Antibody Fv substitutions against SKP1-like protein 1A

Target, SKP1-like protein 1A from Nicotiana sylvestris: MVEHHDASNIIPLPNVDTETLVKIIEYLKKHAEISGSDEEEIKKTKSKDFDKEFVSVKMQRLVNIIFAANFLHIKALLGHCGQAVADKI

Starting Fv, numbered sequentially along each chain: VH: QVQLVQSGAEVKKPGASVKVSCKASGYTSTFQVLHWVRQAPGQGLEWMGWIDLEDGATNFAQIFQGRVTLTRDTSISTAYMDLNRLKSDDTAVYYCARLILIQSGHNPYFKLVWGAGTTVTVSS VL: DIQMTQSPSSLSASVGDRVTITCQASQDIGDDLNWYQQQPGKAPKLLIYDADELHTGVPSRFSGSGSGTDFTFTISSLQPEDIGTYYCQQSYSGITFGGGTKLEIK

Modelled complex:
């Protein structure tokens, strides 16, 4: 069936569910907010606090985010969540 | 299939150092971490640290900080654990364990695969 | 450091019995609690992660429950191959294991 371009204007996001995408958008928005406002030392503290809380979730959530971040080429998120997975096992 | 082959038993004197190797077959590209865990005779499990096989990042248990070094050589798919200033209570079986993340359609998951262990004996 | 107190230190049970092992953390660790099995002469094996999630390939007779400070591991019907030592392990802050519970078959 050749309808990927004709029948739908929606580009599928393989292997990325809606809940994972929402979490990724939350991460990206927060980091954009932090980068735009404060002295470098304050930005490091805010980012560290947010990232620590962001990965305080169930293992399956982290695994889902890691594969989505890899697909979307978000290296910082991939590395941060990868460390969190290593620390939980 | 991922398999871990560890180096052979070691006998060391107090004050020496030891280097234990862990060779992994079936190296994957997404995310791979290798843990080191030891077990003294008749005792429980003690986590030592992990190393990310892709970028070399490490994390160590506080009691081993400054004594343990974790390295890897990706060209031969091998990780190394170096423990220095050995004491008699470092006598233990040292295990490597590989944390592997696997994509299976919409159901990604993880596995933890263990080596058979390397006995290190520290005696005078 | 977070201390993990495991009970009992050893127990003996018959095939078919329900086996319960408990683990208490010295502080609230949420759900960051894993259970490992180590059969005699073998490397450890992950059974349960995040307090109650079955690891891939682990039989459904194994289960975990609890959150906060008090956790329970259960084997619903003991099998001969379940002999070994069971460890809880927290991952909330650092990684530490409980003292282990040695399970023997009567």
């Amino acid at each position: 069936m050749v309808e990927h371009h004709d029948a739908s204007n929606i580009i599928p996001l393989p292997n990325v569910d809606t809940e994972t995408l929402v979490k990724i958008i939350e991460y990206l928005k927060k980091h954009a907010e932090i980068s735009g406002s404060d002295e470098e030392e304050i930005k490091k503290t805010k980012s560290k606090d947010f990232d620590k809380e962001f990965v305080s979730v169930k293992m399956q959530r982290l695994v889902n985010i890691i594969f989505a971040a890899n697909f979307l080429h978000i290296k910082a998120l991939l590395g941060h969540c990868g460390q969190a997975v290593a620390d939980k096992i | 299939q991922v398999q871990l082959v560890q180096s052979g038993a070691e006998v060391k004197k107090p004050g020496a150092s030891v280097k234990v190797s862990c060779k992994a077959s079936g190296y994957t590209s997404t995310f791979q971490v290798l843990h080191w865990v030891r077990q003294a005779p008749g005792q429980g499990l003690e986590w030592m640290g992990w190393i990310d096989l892709e970028d070399g990042a490490t994390n160590f248990a506080q009691i081993f900080q400054g004594r343990v070094t974790l390295t890897r050589d990706t060209s031969i798919s091998t990780a190394y654990m170096d423990l220095n200033r050995l004491k008699s209570d470092d006598t233990a079986v040292y295990y490597c364990a590989r944390l592997i993340l696997i994509q299976s359609g919409h159901n990604p998951y993880f596995k933890l695969v263990w080596g058979a262990g390397t006995t290190v004996t520290v005696s005078s | 450091d977070i201390q993990m107190t495991q009970s009992p230190s050893s127990l003996s049970a018959s095939v078919g019995d329900r086996v319960t092992i408990t683990c208490q953390a010295s502080q609230d660790i949420g759900d960051d609690l894993n259970w490992y099995q180590q059969q005699p002469g073998k490397a450890p094996k992950l059974l349960i992660y995040d307090a109650d999630e079955l690891h891939t390939g682990v039989p459904s007779r194994f289960s975990g429950s609890g959150s906060g400070t008090d956790f329970t591991f259960t084997i619903s019907s003991l099998q001969p191959e379940d002999i070994g030592t069971y460890y809880c392990q927290q991952s909330y802050s650092g990684i530490t294991f409980g003292g282990g519970t040695k399970l023997e078959i009567k």

All structures and binding outcomes below were computational predictions, and none was measured.

1. Heavy Val33Gly, in CDR-H1, was predicted to bind far worse than the starting design. The valine had rested against target Ala86, and the mutant could not be placed on the target with confidence. Glycine has no side chain and loosens the backbone, so it may have left a gap beside the small alanine or destabilized the loop.

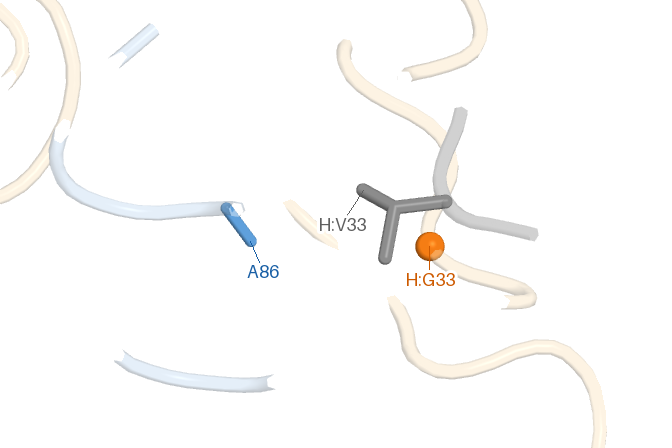
Heavy Val33Gly beside target Ala86, laid onto the earlier pose, with the old side chain in gray, the new in orange and target residues in blue. Here and below, any dashes link polar atoms that lie close in one sampled model; the description keeps to bonds found in a majority of the models.

2. With light Asp32Lys, in CDR-L1, predicted affinity fell sharply from that of the starting design. The aspartate had formed a salt bridge with target Lys88, whereas the mutant had no reliable pose. Reversing the charge probably turned an attraction into a repulsion, on a part of the target that also presented Lys58.

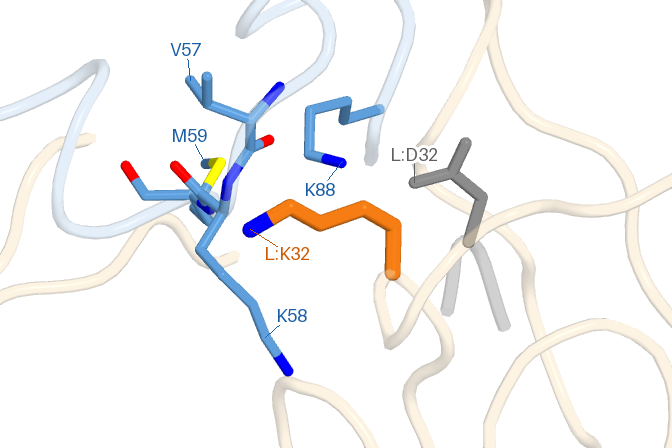
Light Asp32Lys laid onto the earlier pose, with target Val57, Lys58, Met59 and Lys88.

3. Heavy Gly105Leu and Leu112Phe, in CDR-H3, were combined with light Ser91Thr, in CDR-L3, and the mutant was predicted to bind much worse than the starting design. Heavy Gly105 had only grazed target Asn15, and heavy Leu112 had packed against target Ile89. Light Ser91 had lain against target Lys88 and hydrogen-bonded to its backbone. No dependable pose emerged for the mutant. Every substitution added bulk, so crowding was a plausible cause, as was lost flexibility at the glycine, but their effects could not be separated.

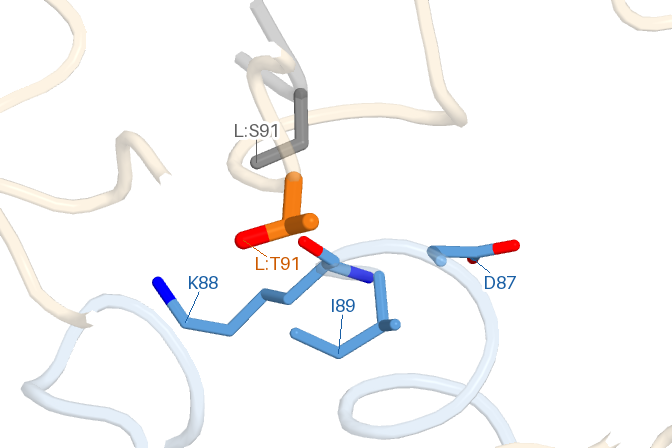
Light Ser91Thr laid onto the earlier pose, with target Asp87, Lys88 and Ile89.

4. Heavy Leu101Ala, in CDR-H3, caused a large fall in predicted affinity relative to the starting design. The leucine had covered target Ile66 and Phe67, a hydrophobic patch on a helix, and with alanine the pose became uncertain. A methyl group was presumably too short to reach and bury that patch.

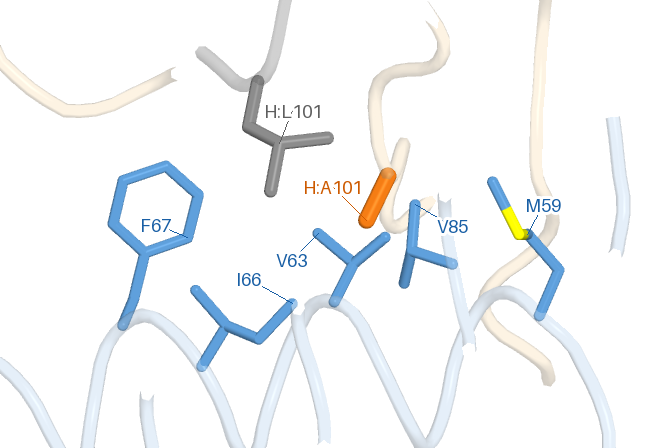
Heavy Leu101Ala laid onto the earlier pose, with target Met59, Val63, Ile66, Phe67 and Val85.

5. The CDR-H1 mutant heavy Phe31Leu was predicted to bind worse than the starting design. Both side chains packed against target Gly82, but the pose shifted with leucine. A glycine leaves a flat, exposed spot on a helix, which a broad aromatic ring may have covered better than a branched side chain.

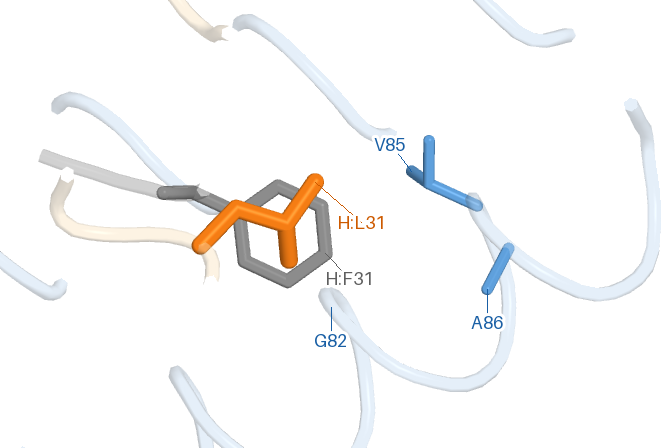
Heavy Phe31Leu with target Gly82, Val85 and Ala86.

6. With light Ile95Thr, in CDR-L3, predicted affinity rose above that of the starting design. The isoleucine had brushed target Asp87 and Ile89, and the threonine brushed only Asp87. Nearby, light Gln89 gained a hydrogen bond to the backbone of target Ile89, while light Tyr36 lost one. A smaller, polar residue may have suited the surroundings of the target aspartate, although these contacts did not clearly explain the gain. The mutant became the best design so far.

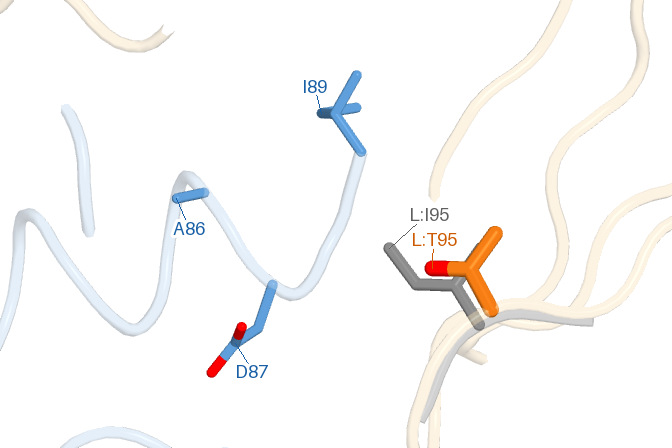
Light Ile95Thr with target Ala86, Asp87 and Ile89.

7. Heavy Val33Thr and light Gly30Arg, in CDR-H1 and CDR-L1, were together predicted to bind better than mutant 6. Threonine, which is branched like valine and similar in size, kept the packing against target Ala86. Light position 30 went from no stable contact to a glancing one with target Ser56. Elsewhere, heavy His35 gained packing against target Ala86 and Ile89, and heavy Leu99 against Ile89, while a backbone hydrogen bond between light Asp50 and target Lys58 disappeared.

Closer seating on the end of the target chain may have accounted for the rise, but neither substitution was tested alone. Set beside mutant 1, the result suggested that heavy position 33 needed a side chain but could accept a hydroxyl. Both substitutions were carried forward.

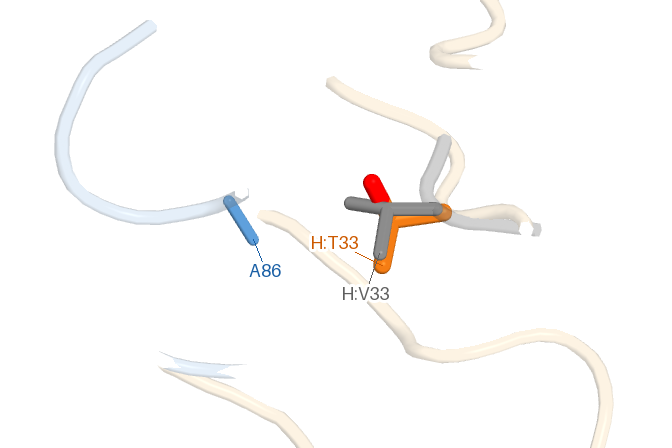
Heavy Val33Thr with target Ala86.

8. Adding heavy Thr30Ile, heavy Pro108Asn and light Ser91Arg raised predicted affinity over mutant 7. In CDR-H1, heavy Thr30 had touched only target Asn70, whereas the more hydrophobic isoleucine also reached Ile66 and Phe67. In CDR-H3, heavy Asn108 retained the proline's backbone hydrogen bond to target Gln60 and its packing against Phe67. It gave up contact with target Val63, and its amide turned simple packing against Asn64 into a hydrogen bond.

In CDR-L3, light Ser91 had engaged only target Lys88. The long arginine lay along target Asp87, Lys88 and Ile89, and hydrogen-bonded to the backbone of Asp87 and Ile89 instead of Lys88. Heavy Leu99 also gained contact with target Ala86. Each substitution offered a plausible benefit, so none could be credited individually. All three were kept in the new best design so far.

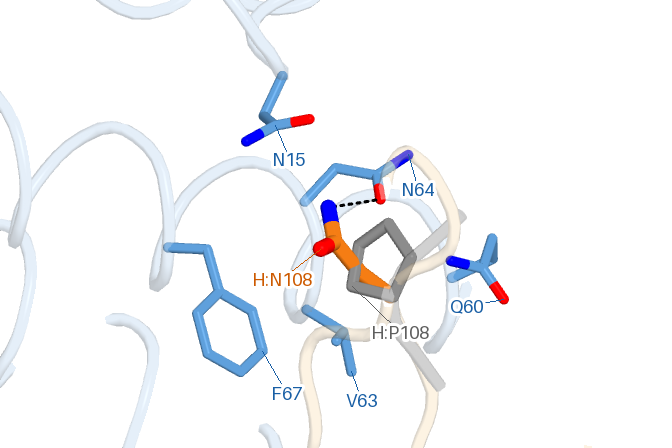
Heavy Pro108Asn with target Asn15, Gln60, Val63, Asn64 and Phe67.

9. A mutant carrying heavy Phe110Tyr, light Asp50His and light Glu53Arg was predicted to bind far worse than mutant 8. Heavy Phe110, in CDR-H3, had packed against target Met59. In CDR-L2, light Asp50 had rested on target Lys58, hydrogen-bonded to the Met59 backbone and formed a salt bridge with Lys88, while light Glu53 had no consistent partner. The mutant's placement was too uncertain to assign contacts. Removing two acids and adding an arginine near the target's lysines was probably unfavorable, though the tyrosine could also have contributed.

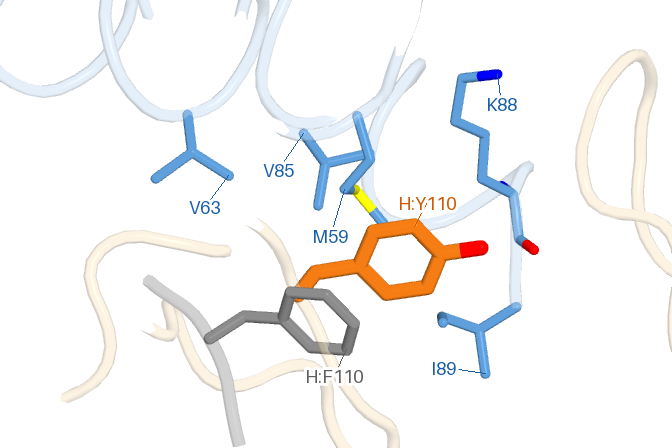
Heavy Phe110Tyr laid onto the earlier pose, with target Met59, Val63, Val85, Lys88 and Ile89.

10. Heavy Phe110Tyr paired with light Asp50Glu lowered predicted affinity relative to mutant 8. The tyrosine kept the contact with target Met59 and added Ile89. The glutamate preserved the aspartate's interactions, and added packing against target Met59 and a salt bridge with Lys58. However, light Asp52 lost its own salt bridge with Lys58, so the longer acid may merely have taken over a neighbor's partner. The tyrosine hydroxyl may also have been costly in a hydrophobic spot. The added contacts did not translate into a better prediction, and the cause remained unresolved.

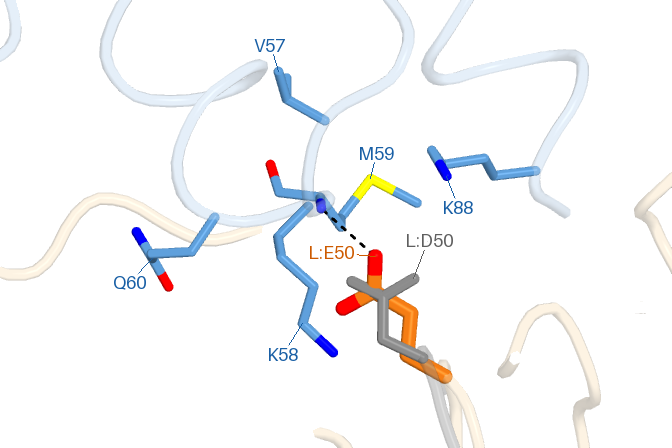
Light Asp50Glu with target Val57, Lys58, Met59, Gln60 and Lys88.

11. When heavy Phe31Leu was combined with heavy Leu101Arg, predicted affinity dropped far below that of mutant 8. Heavy position 31 moved off target Gly82 and Ala86 and onto Ile66, while the arginine held Phe67 but lost Ile66. Heavy Thr33 and Asp52 picked up contacts with target Gln83, but heavy Leu99 left target Val85 and Ala86, and heavy Gln103 left Phe67. Phe31Leu had already been unfavorable alone in the starting design, and a charge on the hydrophobic patch probably added to the damage.

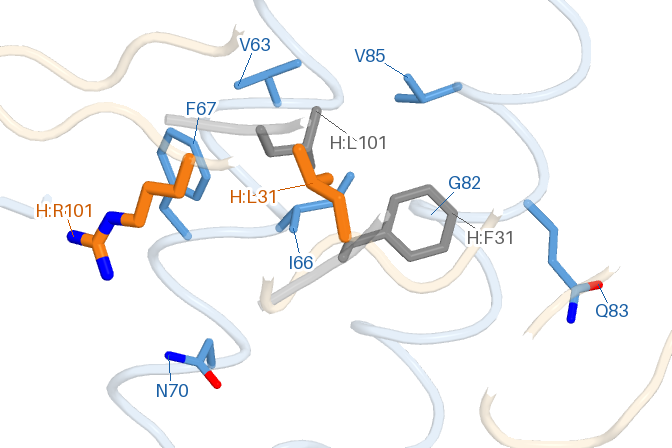
Heavy Leu101Arg and Phe31Leu with target Val63, Ile66, Phe67, Asn70, Gly82, Gln83 and Val85.

12. Heavy Tyr109Arg with light Asn34Arg was predicted to bind much worse than mutant 8. In CDR-H3, the tyrosine had skimmed target Val63 and Phe67, and its replacement skimmed only Val63. In CDR-L1, light Arg34 kept the asparagine's hydrogen bond to the backbone of target Lys88, but also packed against that lysine, bringing like charges together. Heavy Phe31 and His35 gained hydrophobic contacts, yet heavy Thr33 and Trp50 lost target Ala86, and Trp50 lost its hydrogen bond to Asp87. Repulsion at the lysine may have unsettled this region, although neither substitution was isolated.

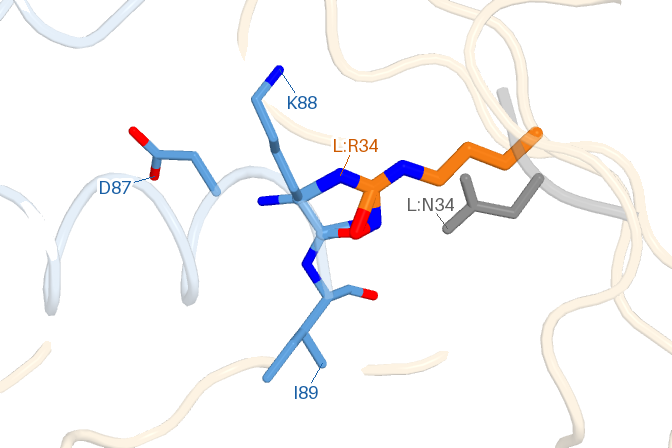
Light Asn34Arg with target Asp87, Lys88 and Ile89.

13. The combination of heavy Gln103Glu, heavy Phe110Tyr and light Arg91Met brought a steep fall in predicted affinity from mutant 8. Heavy position 103, in CDR-H3, kept target Phe67 but lost Asn15, and the tyrosine again touched Met59 and Ile89. The methionine packed only against target Lys88, without the arginine's hydrogen bonds to the Asp87 and Ile89 backbone. Heavy Trp50 also lost its packing against target Asp87. Methionine cannot donate hydrogen bonds through its side chain, which offered one explanation, but a new charge beside target Phe67 or the tyrosine could have mattered too.

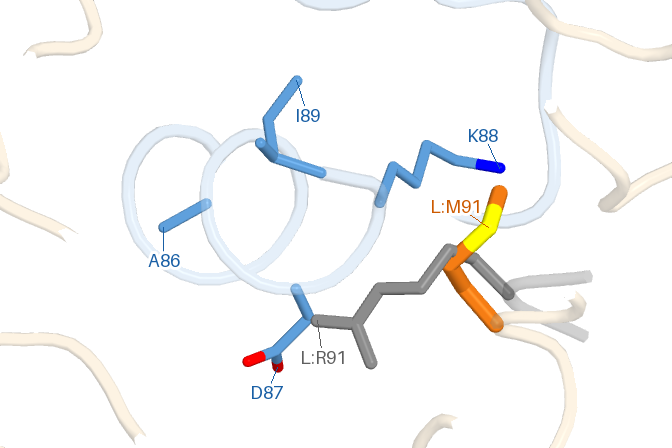
Light Arg91Met with target Ala86, Asp87, Lys88 and Ile89.

14. Light Asp50Ser, on its own, was predicted to bind far worse than mutant 8. The aspartate had tied together target Lys58, the Met59 backbone and Lys88, whereas the short, neutral serine made only faint contact with Lys88. Heavy Ile30 lost target Phe67, and heavy Thr33 and His35 lost Ala86. New packing by heavy Phe31 and light Leu46 did not compensate. Changes that far away suggested that the aspartate helped position the whole Fv.

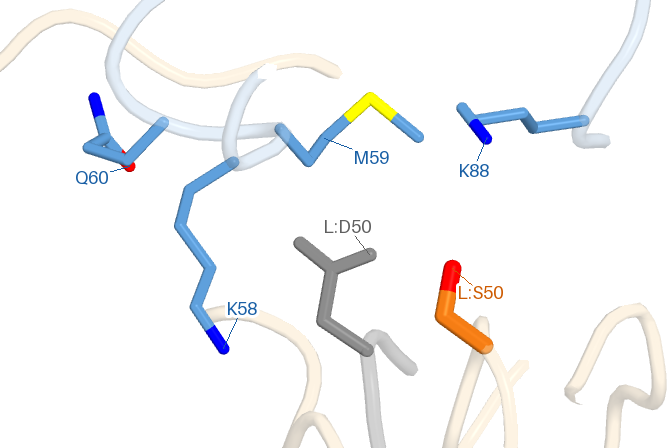
Light Asp50Ser with target Lys58, Met59, Gln60 and Lys88.

15. With heavy Gln103Leu, light Asp31Gly and light Glu53Asn, predicted affinity fell a long way below that of mutant 8. The leucine stayed on target Phe67 but lost Asn15, as glutamate had. The glycine removed a CDR-L1 salt bridge with target Lys58, and light Asn53, at a position previously without a stable contact, only grazed that lysine. A less acidic surface facing the lysine was a likely factor, though it could not be separated from the heavy-chain change.

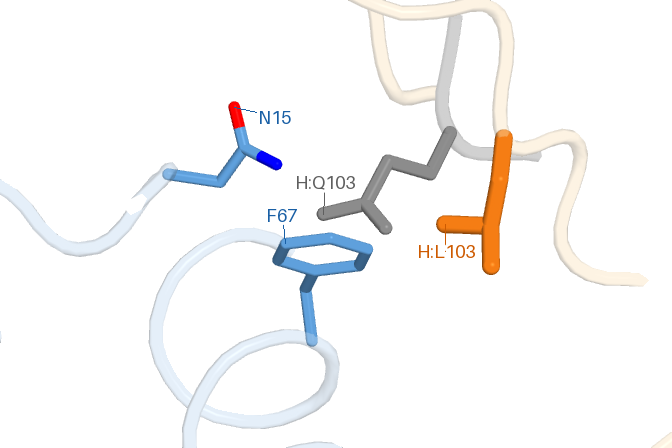
Heavy Gln103Leu with target Asn15 and Phe67.

The best design overall was mutant 8, which carried heavy Thr30Ile, Val33Thr and Pro108Asn with light Gly30Arg, Ser91Arg and Ile95Thr. It had a confidently modelled interface and was predicted to bind far better than the starting design.

Final Fv: VH: QVQLVQSGAEVKKPGASVKVSCKASGYTSIFQTLHWVRQAPGQGLEWMGWIDLEDGATNFAQIFQGRVTLTRDTSISTAYMDLNRLKSDDTAVYYCARLILIQSGHNNYFKLVWGAGTTVTVSS VL: DIQMTQSPSSLSASVGDRVTITCQASQDIRDDLNWYQQQPGKAPKLLIYDADELHTGVPSRFSGSGSGTDFTFTISSLQPEDIGTYYCQQRYSGTTFGGGTKLEIK

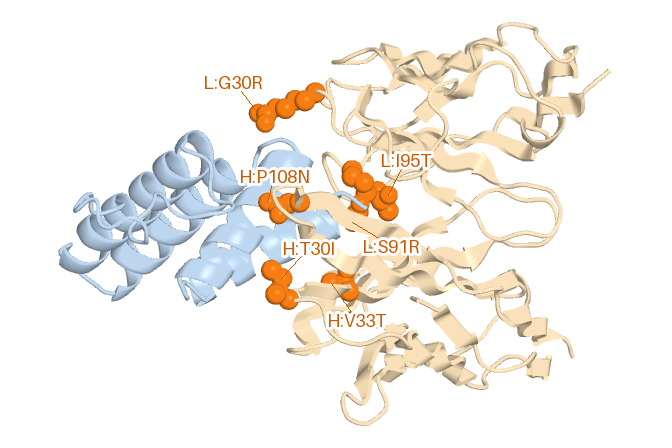
The final complex, with the target in pale blue, the Fv in pale orange and side chains that differ from the start as orange spheres.

On the target's helices, the predictions favored hydrophobic cover. Heavy Leu101 and Ile30 supplied it for target Ile66 and Phe67, aromatic heavy Phe31 for Gly82, and heavy Phe110 and light Tyr49 for Met59. Around target Ala86 and Ile89, they favored close packing by a small branched residue at heavy 33, together with heavy His35, Trp50, Leu99 and Leu112.

Facing target Lys58 and Lys88, the predictions favored acids at light 31, 32, 50 and 52, with the clearest evidence for Asp32 and Asp50. The best design also had hydrogen-bonding side chains for polar target groups: light Asn34, Gln89 and Arg91 for the backbone from Asp87 to Ile89, heavy Trp50 and Asn59 for Asp87, and heavy Asn108 for Asn64. A small polar residue was preferred to isoleucine at light 95.

The predictions argued against shrinking heavy 31, 33 or 101, neutralizing light 50, or making light 32 positive. Arginine at heavy 101 or light 34, tyrosine at heavy 110 and replacements for heavy Gln103 appeared only in combinations predicted to bind worse, so the case for avoiding each was less certain.